Researcher: A single phenylalanine is the only aromatic residue at this site, among many charged side chains. The target is a MarR family transcriptional regulator for hemolysin, from Roseobacteraceae, possibly just one domain.

The target sequence is MTVSDERRRFLDLSFKFLRDMRKRYDTEAKSLDMTLSRARALQRIQEREGLTQTELAEDLQIETPTLNRLLDKLEQSDFVERRQMDGDKRVRCIYLTEPARAKADQIATFSAGIRRQAFDGIDPDDIRAATRLIEQLIANLEKSQA

The starting minibinder, 71 residues long, is SRRRAIRQFLIRWGLFGEQLAILLPGFLRAKTKKEVREVLQRNRSFFDSPEEIQSFLDSFFDLFEPDYKDD

Modeller: All the structures and binding effects here are computed, and none is measured. Each trial is compared with the incumbent, the best design so far.

Researcher: Is lysine in place of the binder's Arg12, in helix 1, an upgrade?

Modeller: No, more of a sidegrade in the prediction. The positive charge stays, and neither the start nor this variant settles into a reliable pose, so there are no contacts to compare.

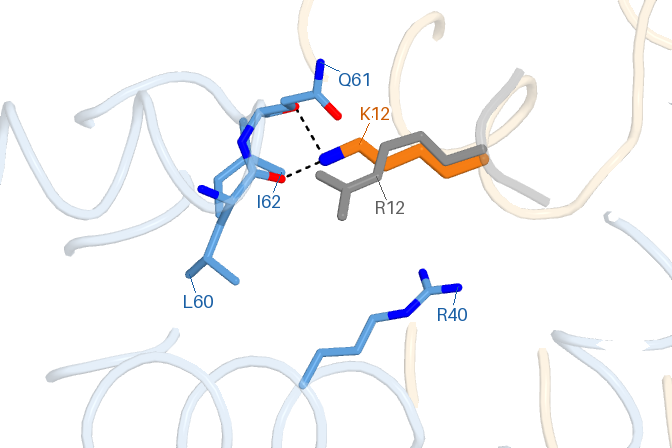
Lysine in place of Arg12 near target Arg40, Leu60, Gln61 and Ile62, with the old side chain gray, the new one orange and target residues blue. Throughout, dashed lines are the polar contacts of just the one model drawn; a bond that most other predictions lack is treated as absent in the text.

Researcher: Up, down, or flat: binding after histidine in place of Leu63, in helix 4?

Modeller: Down, as predicted. A polar ring replaces a hydrophobic side chain, but with both poses uncertain, contacts cannot explain the drop.

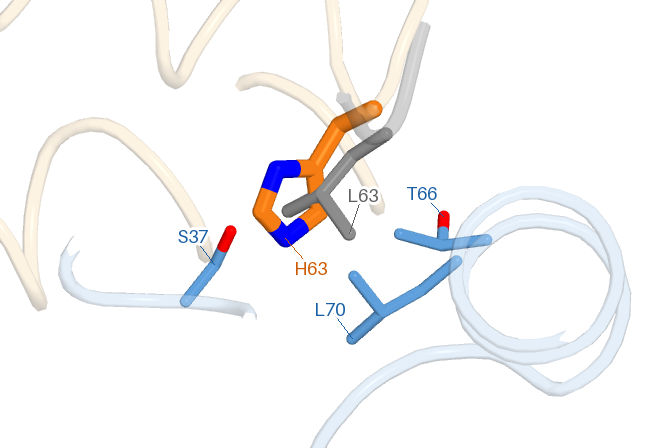
Histidine in place of Leu63, with target Ser37, Thr66 and Leu70.

Researcher: With glutamate in place of Asp48, in a loop, does the binder hold on as well as before?

Modeller: Yes, about as well in the model. The longer acid forms a salt bridge with target Lys23, where the start has no dependable placement, but that brings no clear gain. The start remains the incumbent.

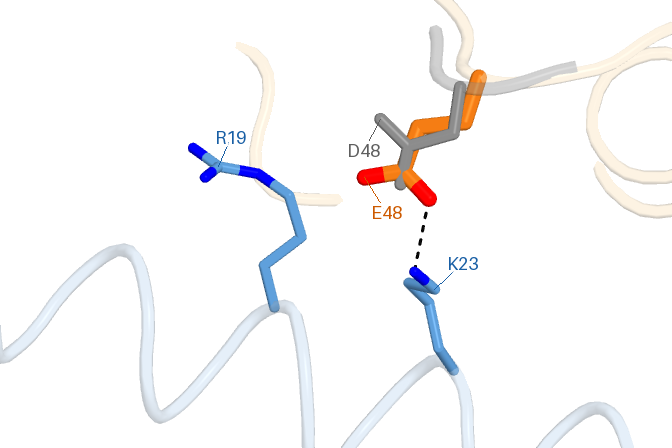
Glutamate in place of Asp48, with target Arg19 and Lys23.

Researcher: Is valine in place of Leu63 an upgrade?

Modeller: No, a predicted sidegrade. Valine is smaller but still hydrophobic, which may be why it fares better than histidine. The pose remains unresolved.

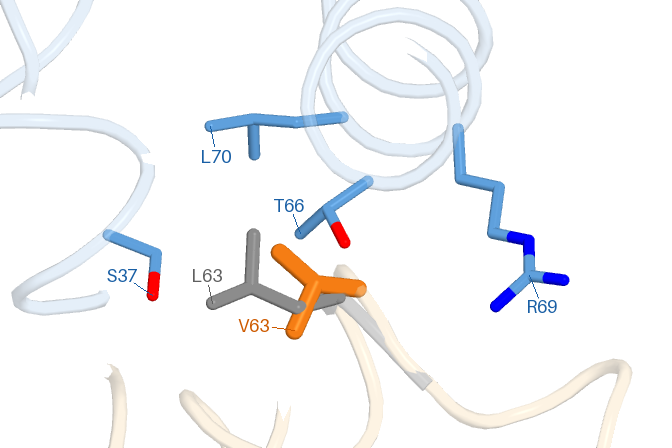
Valine in place of Leu63, with target Ser37, Thr66, Arg69 and Leu70.

Researcher: Up, down, or flat after aspartate in place of Ser59, in helix 4?

Modeller: Up, by a large predicted margin. The binder now has a defined pose, with Asp59 nestled against target Thr35, Leu36 and Ser37 and hydrogen bonded to both the backbone and side chain of Ser37. A carboxylate can accept several hydrogen bonds at once, which probably anchors the helix. This becomes the incumbent.

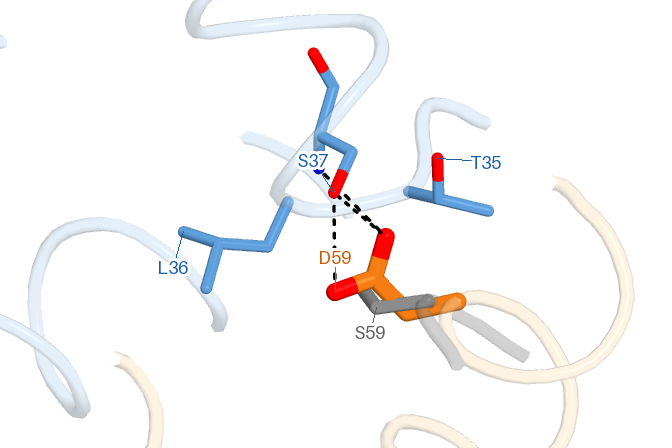
Aspartate in place of Ser59, with target Thr35, Leu36 and Ser37.

Researcher: On this new incumbent, does lysine in place of Arg12 hold on as well?

Modeller: Yes, about equally by the computation. Arg12 lies against target Arg40, positive beside positive. Lys12 instead touches target Gln61 and Ile62 and hydrogen bonds to the Leu60 backbone, while its own backbone bonds to Arg40. Binder Asp62 loses contact with target Arg38, so gains and losses may cancel.

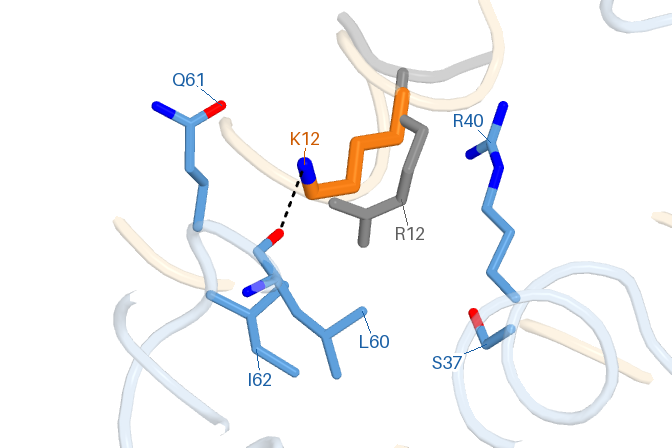
Lysine in place of Arg12, with target Ser37, Arg40, Leu60, Gln61 and Ile62.

Researcher: Is alanine in place of Ser1 an upgrade?

Modeller: No, the model calls it a sidegrade. Either residue at this end of the chain only grazes target Glu63, so the hydroxyl seems dispensable.

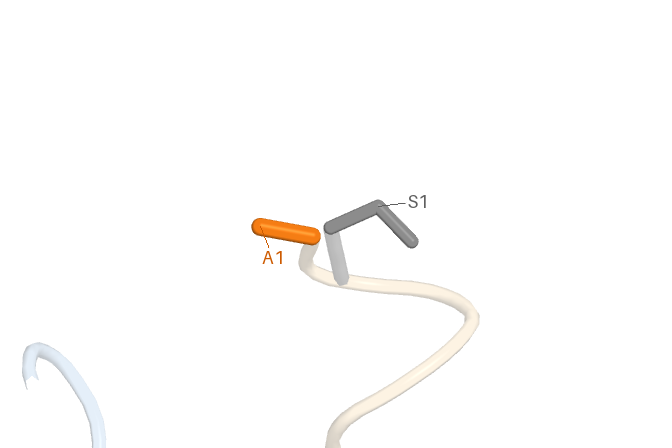
Alanine in place of Ser1, with no target residue close enough to draw.

Researcher: Up, down, or flat after histidine in place of Asp59?

Modeller: Sharply down in the prediction. The hydrogen bonds to target Ser37 can no longer be placed, because the whole pose becomes uncertain. A bulkier, mostly neutral ring apparently cannot stand in for the compact carboxylate.

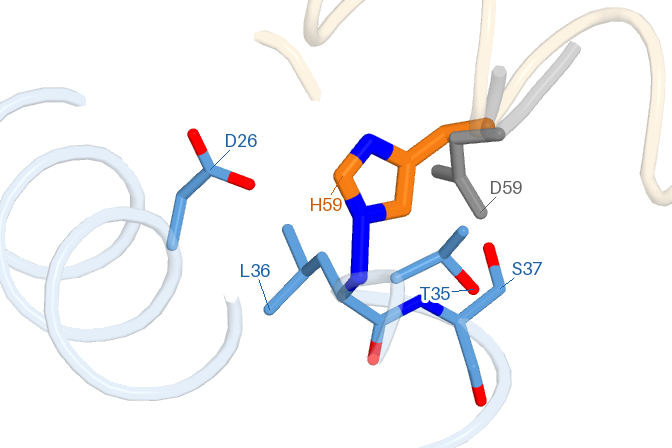
Histidine in place of Asp59, with target Asp26, Thr35, Leu36 and Ser37.

Researcher: Does the binder hold on as well with tyrosine in place of Phe9, in helix 1?

Modeller: Yes, just as well, as modelled. Both rings merely brush target Ser37, and the added hydroxyl finds no target partner. Binder Asp59 gains a hydrogen bond to the target's Leu36 backbone, without evident benefit.

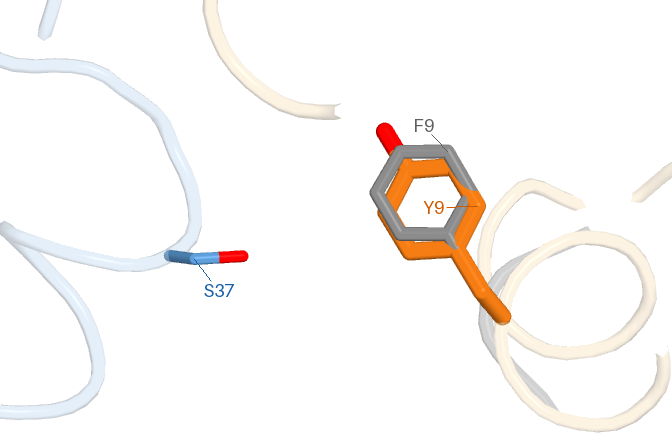
Tyrosine in place of Phe9, with target Ser37.

Researcher: Is tyrosine in place of Phe64, in helix 4, an upgrade?

Modeller: No, another computed sidegrade. Phenylalanine rests against target Thr66, whereas tyrosine hydrogen bonds to it. Binder Gln8 gains contacts with target Ile62 and Glu63, but binder Asp62 lets go of Thr35 and Arg38. It looks like an even trade.

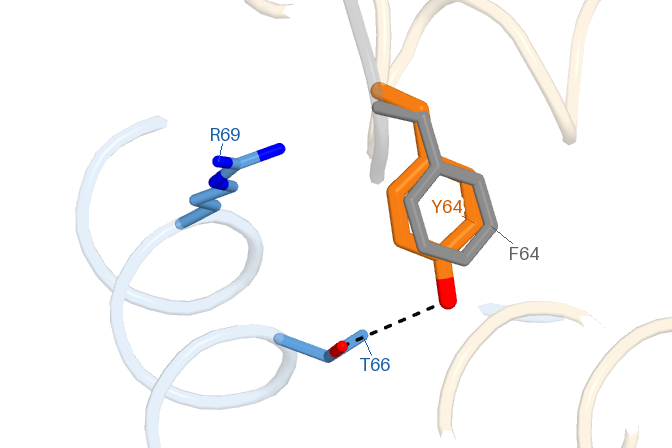
Tyrosine in place of Phe64, with target Thr66 and Arg69.

Researcher: Up, down, or flat after methionine in place of Leu63?

Modeller: Down, the model says. Leucine sits against target Ser37, Thr66 and Leu70, with its backbone bonded to Arg69. Methionine keeps all that and also reaches Ile62, while binder Arg12 leaves target Arg40. These contacts don't explain the loss, though a branched side chain may fit better than a long, flexible one.

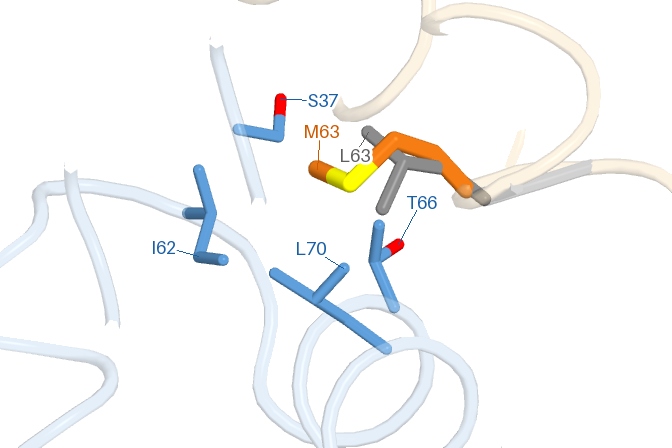
Methionine in place of Leu63, with target Ser37, Ile62, Thr66 and Leu70.

Researcher: Does the binder hold on as well with phenylalanine in place of Ala5, in helix 1?

Modeller: No, it is predicted to hold on far less well. Alanine lies against target Glu63, and the ring extends to Pro65 too. The added contact may really be crowding, in a gap suited to a methyl group.

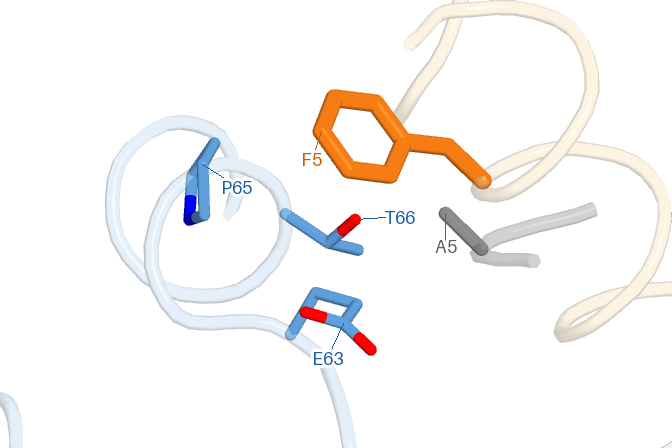
Phenylalanine in place of Ala5, with target Glu63, Pro65 and Thr66.

Researcher: Is asparagine in place of Arg12, together with proline in place of Phe16, an upgrade?

Modeller: Yes, a predicted upgrade. Neutral Asn12 removes the like-charge pairing with target Arg40 and hydrogen bonds to the Gln61 backbone, as binder Gln8 now does too. Pro16 keeps the old contact with target Phe15 and may stiffen its loop. Binder Asp59 gains a bond to Thr35 but leaves Leu36, and binder Asp62 loses Thr35 and Arg38. Neither swap can be credited alone, and both join the incumbent.

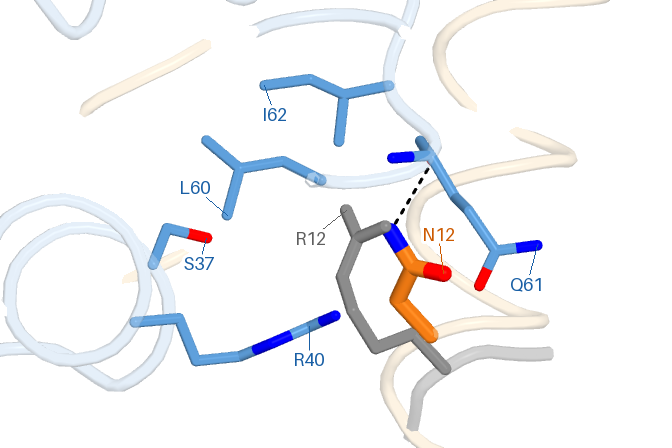
Asparagine in place of Arg12, with target Ser37, Arg40, Leu60, Gln61 and Ile62.

Researcher: Up, down, or flat after histidine in place of Phe9 plus asparagine in place of Asp48?

Modeller: Down, by the computation. His9 only skims target Ser37, as phenylalanine does. Asn48 still touches target Lys23 but, being neutral, loses the salt bridge. Binder Gln8 also loses its bond to Gln61, and Trp13 its contact with Asp26, although Glu52 gains a bridge to target Arg19. The missing charge is a plausible cause, but the pairing leaves that open.

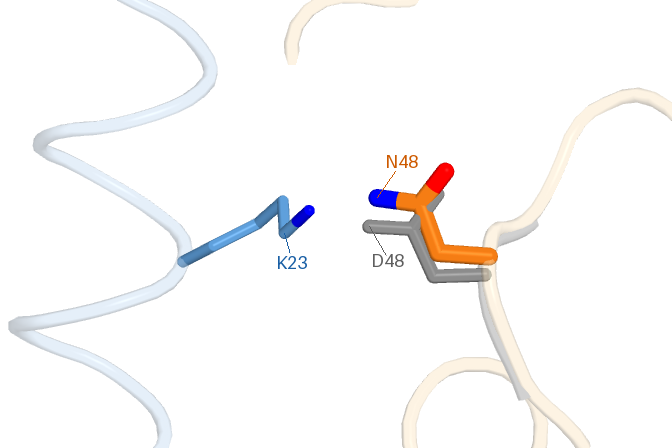
Asparagine in place of Asp48, with target Lys23.

Researcher: Does the binder hold on as well with glutamate in place of Asp67, in helix 4?

Modeller: Yes, about as well in the prediction. Aspartate forms a salt bridge with target Arg69, while glutamate finds no lasting partner, and the backbone bond from binder Leu63 to Arg69 goes too. Those links may contribute little. Asp67 stays.

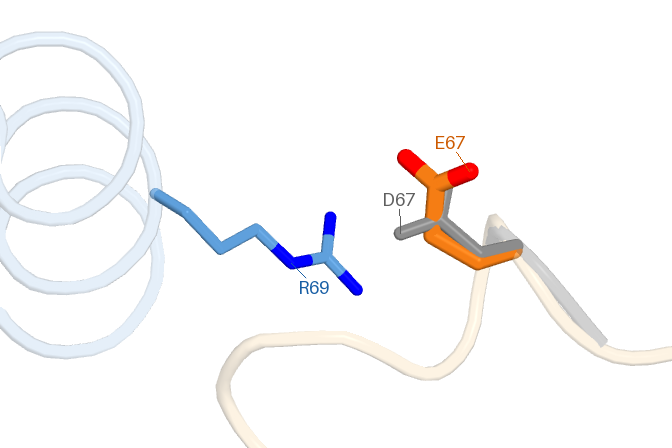
Glutamate in place of Asp67, with target Arg69.

Researcher: Is valine in place of Gly14, in the loop after helix 1, an upgrade?

Modeller: Yes, a computed upgrade. Glycine hardly reaches target Phe15 and Arg19, whereas valine fits against Phe15, Leu18, Arg19 and Arg22. It probably fills a hollow lined by hydrophobic side chains and the arginines' carbon stems. Binder Asp59 also regains Leu36, and Asp62 its bond to Thr35. Val14 is kept.

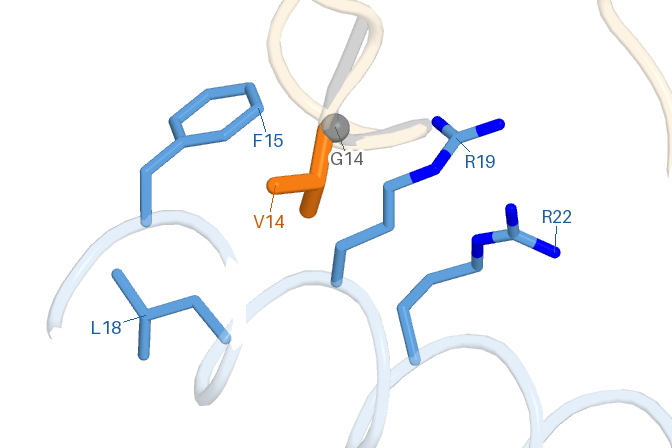
Valine in place of Gly14, with target Phe15, Leu18, Arg19 and Arg22.

Researcher: Which design comes out best overall?

Modeller: The one carrying Asn12, Val14, Pro16 and Asp59, with a confidently modelled interface and predicted binding far above the start.

Its sequence is SRRRAIRQFLINWVLPGEQLAILLPGFLRAKTKKEVREVLQRNRSFFDSPEEIQSFLDDFFDLFEPDYKDD

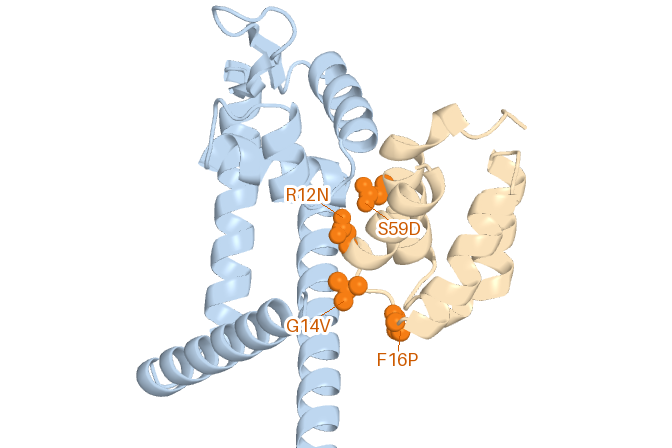
The whole final complex, with the target pale blue, the binder pale orange and side chains that differ from the start as orange spheres.

Researcher: What does this target want from a binder?

Modeller: The predictions favor, above all, aspartate at binder position 59, hydrogen bonding to target Ser37. They also favor a compact hydrophobic side chain at 14 against target Phe15 and Leu18, leucine at 63 against Thr66 and Leu70, and a small residue at 5. Neutral asparagine at 12 helps in combination with proline at 16.

Around these, binder Trp13 rests on target Arg22, Asp26 and Leu36, and binder Arg4 pairs with target Glu63. The binder's Asp48, Glu52, Asp62, Glu65 and Asp67 meet the target's Lys23, Arg22, Arg38, Lys73 and Arg69 respectively, though the Asp67 bridge appears expendable.

The predictions argue against a bulky ring at 5, histidine at 59, histidine or methionine at 63, and histidine at 9 combined with an uncharged asparagine at 48.